# Replacements in a nanobody against a plant Alba-like protein

The starting design was a 117-residue nanobody modelled against a DNA/RNA-binding Alba-like domain-containing protein from green plants.

Target sequence: MSGGDMAAQAGGDAQQQQQQAVGGNRIQVSSSKKPLFFYVNLAKKYMQQHGDVELSALGLAISTVVTIAEILKNNGLAVEKKIRTSTVEIIDETKARPIQKAKIEIVLGKTDKFEELMAANVGDANAGDGEEQT

Starting nanobody: DVQLVESGGGVVQPGGSLRLSCVASGYIYDFEAMGWYRQAPGKEREKVAHIDFFGSTTYADSAKGRFTISRDESKNTVYLQMNSLRPEDTAAYYCRAVSALTLRKYWGQGTLVTVSS

All structures and binding effects described here were computed, not measured in a laboratory. Numbering runs sequentially along each chain, without an antibody scheme.

The nanobody sat against a largely helical surface. Its Y29, F53 and F54 covered the target's stretch from F37 to K45, and its E32 formed a salt bridge with target K44. CDR3, the third binding loop, reached target F37, V40, N75 and N121, while framework K47 paired with target D124. Each step modified the best design so far, called the template.

## Step 1: D30G and T58S

Binder D30 in CDR1 grazed target F37, and T58 in CDR2 had no steady contact. The variant was predicted to be the better binder and became the template. Contacts at both positions were unchanged. Glycine may have eased the loop's conformation, but neither replacement was tested alone.

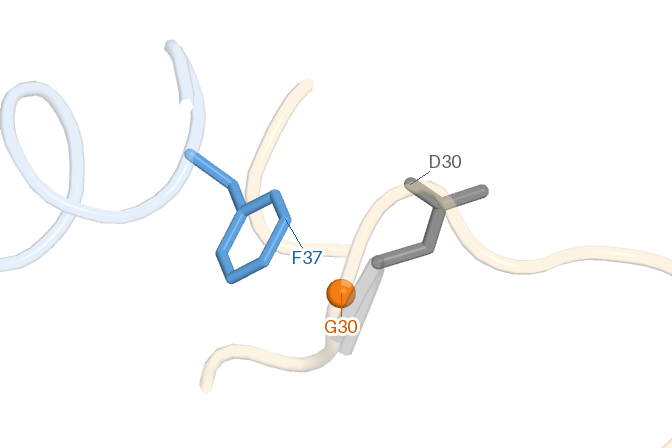
D30G beside target F37, with the old side chain in gray, the new residue in orange and the target in blue. In every panel, a dashed line is a polar contact in that particular model; the text goes by what most predictions agree on, which may be fewer bonds.

## Step 2: Y29W and G30S

Both CDR1 residues lay at the edge of target F37. The binder carrying these replacements underperformed the template in the prediction. W29 still only brushed F37 and S30 packed against it, while binder L101 lost target L36. Added bulk here may have disturbed the seating of CDR3.

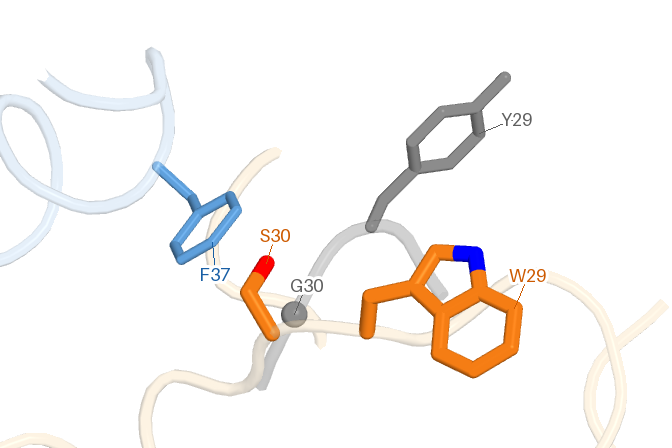
Y29W and G30S near target F37, with the old binder laid onto the new pose.

## Step 3: Y29T and Y106H

Binder Y29 skimmed target F37, and Y106 in CDR3 skimmed target E132. The binder ended up with better predicted binding, and both replacements were carried forward. T29 kept the faint contact, whereas H106 had no steady partner. Neither tyrosine seemed necessary, but the contacts did not explain the gain.

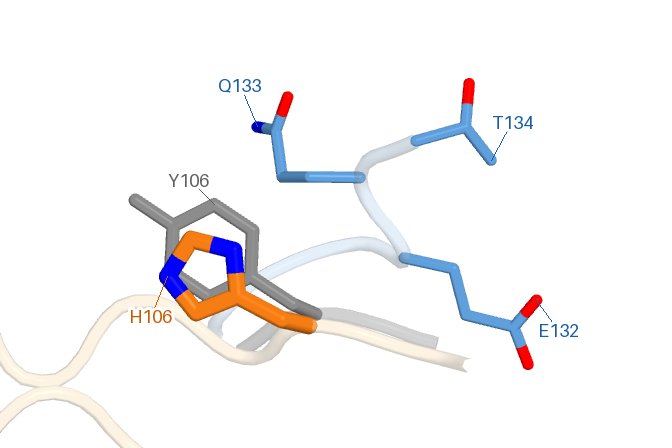
Y106H with target E132, Q133 and T134.

## Step 4: H50Y

In CDR2, H50 rested on target V122 and hydrogen-bonded to its backbone. Predicted affinity was essentially unchanged, so the template stayed. Y50 kept the packing without the hydrogen bond, suggesting that a ring against the valine was sufficient.

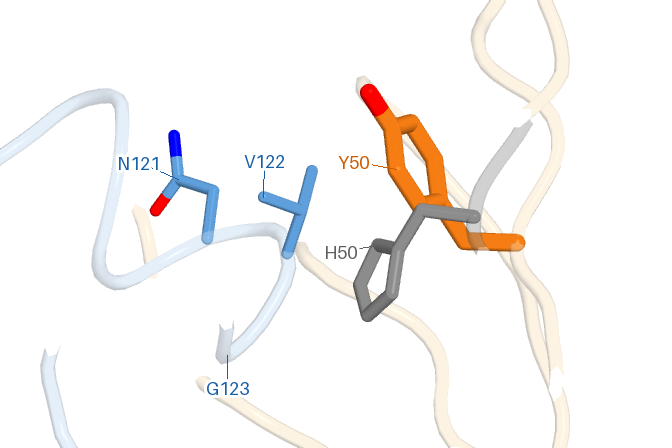
H50Y with target N121, V122 and G123.

## Step 5: T29S

Binder T29 made only glancing contact with target F37. With T29S, the modelled binder appeared to bind about as tightly, and the template was retained. S29 touched F37 just as lightly, and binder R104 gained a hydrogen bond to target T134. Threonine's methyl group apparently contributed little.

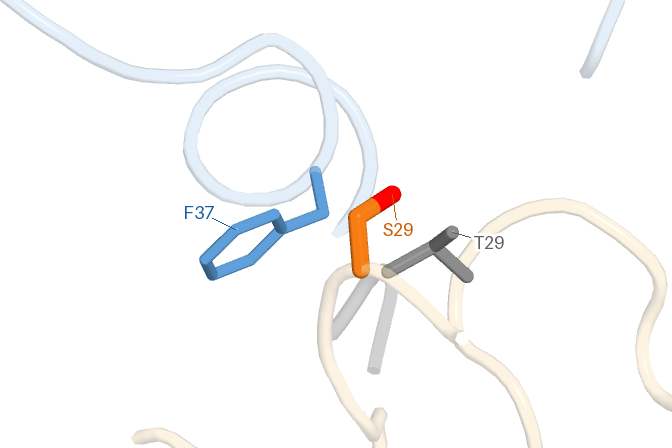
T29S beside target F37.

## Step 6: G30A and H106W

Binder G30 brushed target F37, while H106 had no lasting contact. These replacements were expected to leave the binder holding the target far less tightly. A30 packed against F37, W106 found no partner, and binder F31 lost its backbone hydrogen bond to target N41. Glycine permits backbone angles that alanine disfavors, so CDR1 may have been strained, although the tryptophan could also have been responsible.

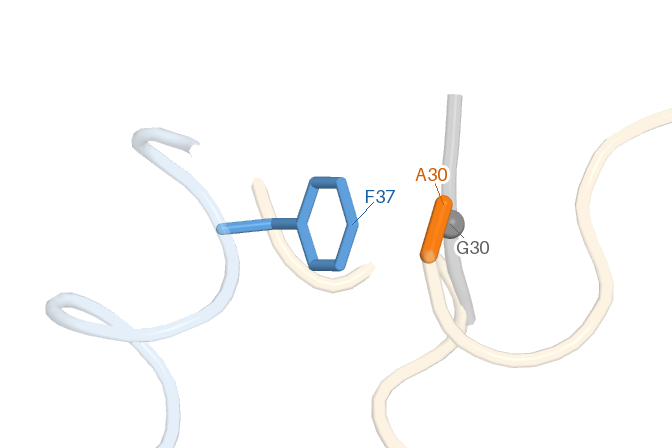
G30A beside target F37, with the old binder laid onto the new pose.

## Step 7: S58F

S58 in CDR2 had no stable contact with the target. Neither template nor variant emerged as the better predicted binder, so serine stayed. F58 also made no steady contact, although binder K105 picked up target E132. Position 58 probably lay outside the working interface.

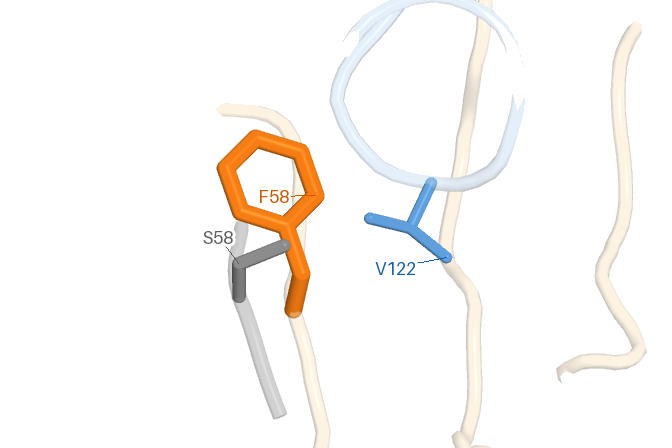
S58F with target V122.

## Step 8: F53Y

F53 in CDR2 nestled against target F37, F38 and N41. The tyrosine variant fell short of the template in computed binding. Y53 kept the same partners, and binder T29 now packed against F37, so the contacts offered no clear cause. The added hydroxyl may have been costly to bury beside the target's phenylalanines.

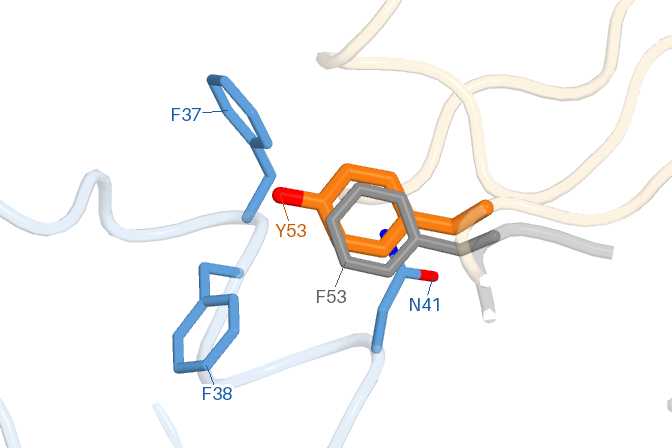
F53Y with target F37, F38 and N41.

## Step 9: F53G and T102S

Binder F53 covered target F37, F38 and N41, while T102 in CDR3 grazed target N75. Predicted binding ended up far worse, and the variant could not be placed reliably. Removing the ring plausibly emptied an important hydrophobic contact, though the effect of T102S was not separated.

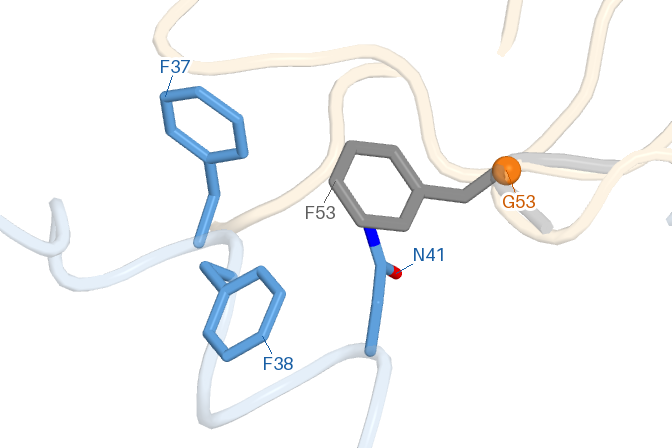
F53G with target F37, F38 and N41, the variant laid onto the earlier design's pose.

## Step 10: A33V

A33 in CDR1 scarcely reached target N121. The replacement brought a gain in predicted affinity, and the variant became the template. V33 packed against N121, its extra methyl groups probably filling space that alanine had left open.

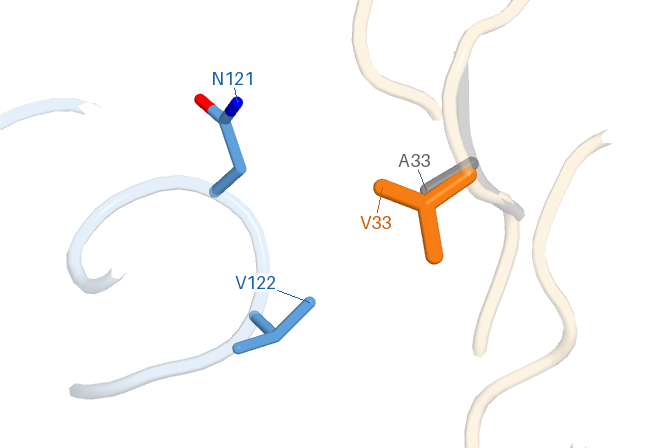
A33V with target N121 and V122.

## Step 11: V98T and L101F

In CDR3, V98 leaned on target N121, while L101 lay against target L36, F37 and V40 and made a backbone hydrogen bond to target N75. With both replaced, the modelled binder appeared to bind less tightly. F101 kept leucine's contacts and added target I71, and binder E32 packed against target N41. However, T98 only skimmed N121, and binder V33 lost its packing there. Loosening around N121 may have outweighed the additions, whichever replacement caused it.

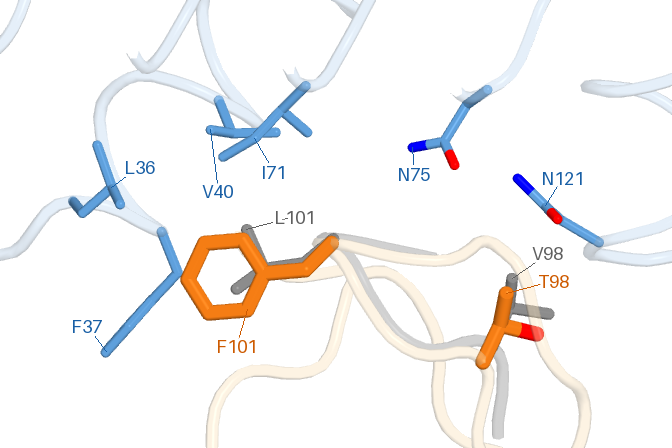
L101F and V98T with target L36, F37, V40, I71, N75 and N121.

## Step 12: G30N and A100F

Binder G30 lightly touched target F37, and the backbone of A100 in CDR3 hydrogen-bonded to target K44. The pair was predicted to leave binding far weaker, and no dependable pose emerged. A phenyl ring may not have fitted near K44, CDR1 may have needed its glycine, or both.

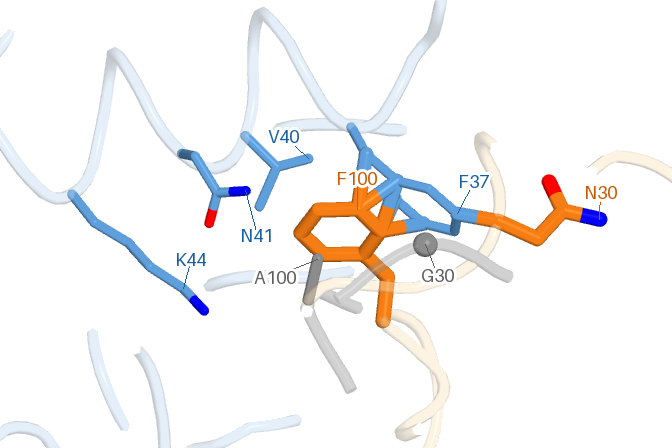
A100F and G30N with target F37, V40, N41 and K44.

## Step 13: F31H and V33L

In CDR1, the backbone of F31 hydrogen-bonded to target N41, and V33 sat against target N121. Of the two designs, the template was by far the better predicted binder. The variant's placement was uncertain. Leucine may have overfilled the space that suited valine, or the more polar histidine may have unsettled the loop.

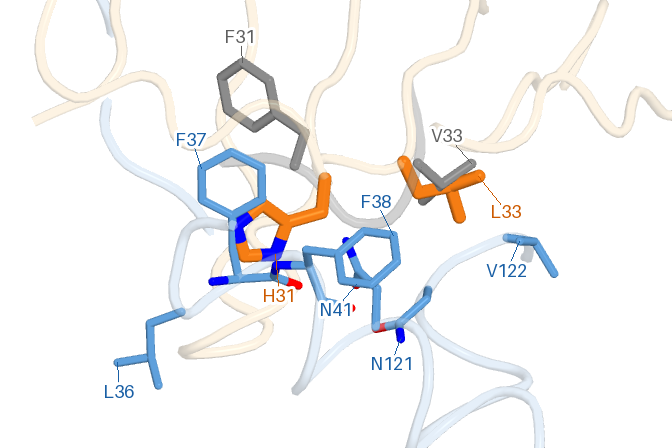
V33L and F31H near target F37, N41 and N121, the variant laid onto the earlier design's pose.

## Step 14: F54I

F54 in CDR2 spanned target N41, L42 and K45. The binder carrying isoleucine was predicted to underperform the template. I54 kept only K45, and binder F53 traded target F37 for K45. Binder E32 gained packing with target N41, and binder R96 a salt bridge with target D129. These evidently did not compensate for a branched side chain covering less of the helix than the flat ring had.

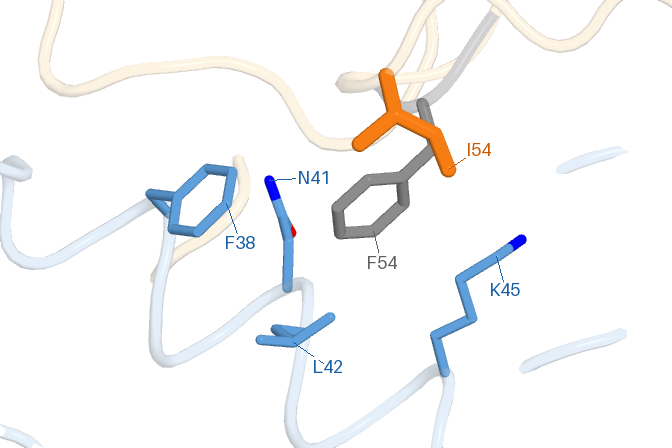
F54I with target F38, N41, L42 and K45.

## Step 15: F53Y and R96M

Binder F53 contacted target F37, F38 and N41, and R96 in CDR3 hydrogen-bonded to the backbone of target A120 and N121. The binder ended up far worse in predicted binding. Y53 kept its partners, but M96 had none and the pose shifted. Binder L101 lost target L36 and V40, while binder F54 and L103 gained target F38 and L117, respectively. F53Y alone had cost less on an earlier template, so losing arginine's hydrogen bonds probably deepened the loss.

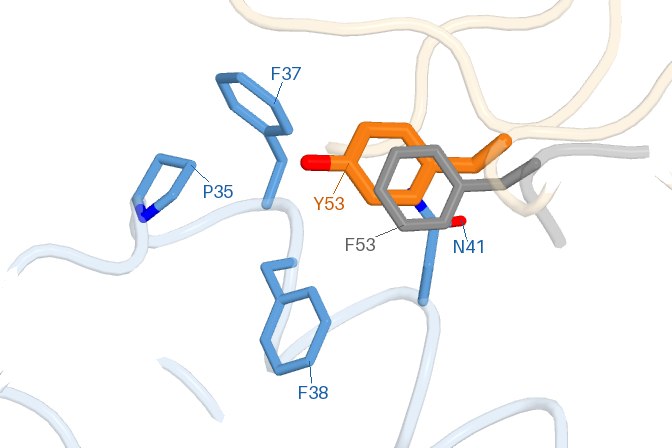
F53Y with target P35, F37, F38 and N41.

## Step 16: G30Y and E32L

In CDR1, G30 grazed target F37, while E32 formed a salt bridge with target K44 and a hydrogen bond to target N121. The computed result was a large loss of affinity, with no trustworthy pose. Leucine could supply neither polar interaction, and tyrosine may have crowded the loop, but their shares were not resolved.

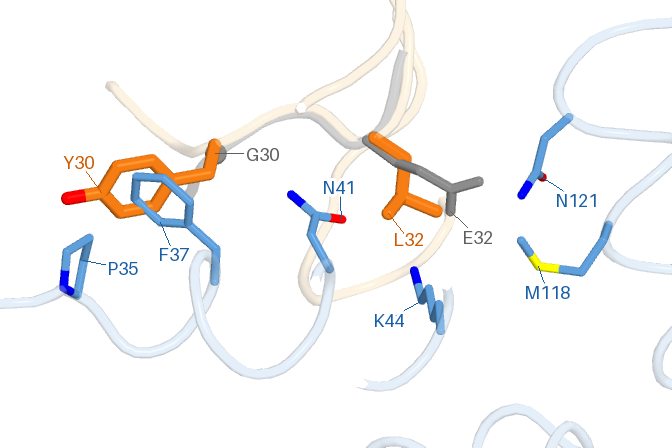
E32L and G30Y near target F37, K44 and N121, the variant laid onto the earlier design's pose.

## Step 17: F54H

Binder F54 lay across target N41, L42 and K45. Histidine was expected to leave the binder attached far less tightly. H54 kept those partners and added a hydrogen bond to the N41 backbone, while binder L103 lost target L77. These changes hardly explained so large a drop. Together with F54I, the result suggested a need for a side chain both broad and nonpolar.

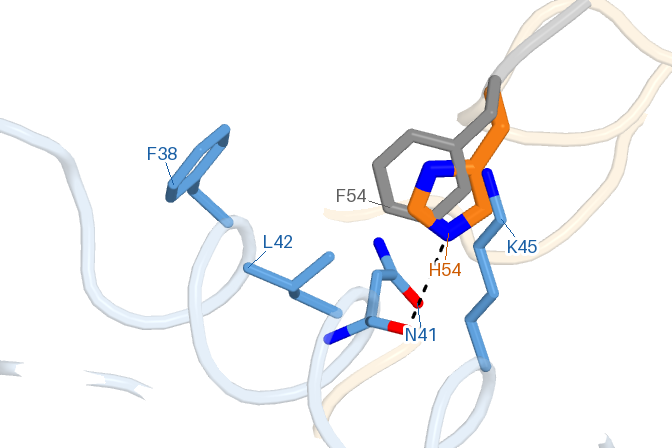
F54H with target F38, N41, L42 and K45.

## The final design: Y29T, D30G, A33V, T58S and Y106H

The best design was the template from step 10, which also carried the replacements from steps 1 and 3. It was predicted to bind far better than the start, with a confidently modelled interface.

Final sequence: DVQLVESGGGVVQPGGSLRLSCVASGYITGFEVMGWYRQAPGKEREKVAHIDFFGSTSYADSAKGRFTISRDESKNTVYLQMNSLRPEDTAAYYCRAVSALTLRKHWGQGTLVTVSS

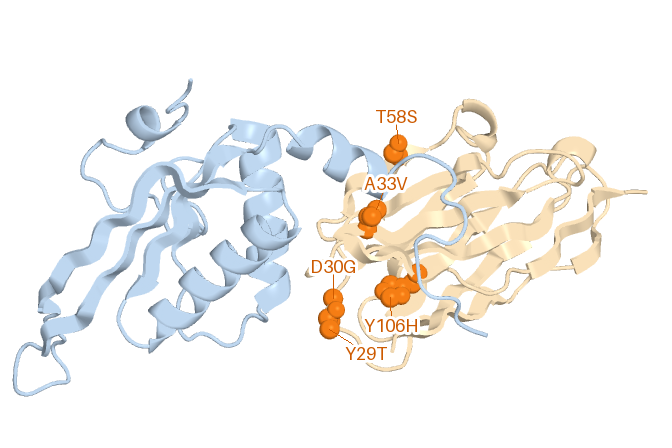
The whole final complex, with the target in pale blue, the binder in pale orange and side chains that differ from the start as orange spheres.

## What this target wants from a binder

The predictions favored phenylalanines at binder positions 53 and 54, covering the target helix from F37 to K45, and valine at 33 against target N121. Single replacements supported each of these preferences.

On the less direct evidence of paired replacements, they favored keeping the binder's acidic E32 for target K44 and its hydrogen-bonding R96 for the backbone of target A120 and N121. The same held for flexible G30 and aromatic F31 in CDR1, and for small A100 and aliphatic V98 and L101 in CDR3. Binder position 29 accepted either small hydroxyl side chain, 50 accepted histidine or tyrosine, and 58 tolerated a large change in size.

The changes to avoid, by these predictions, were polar or smaller side chains at 53 and 54, loss of the charged anchors and, more tentatively, extra bulk at 30 and 100 or beyond valine at 33.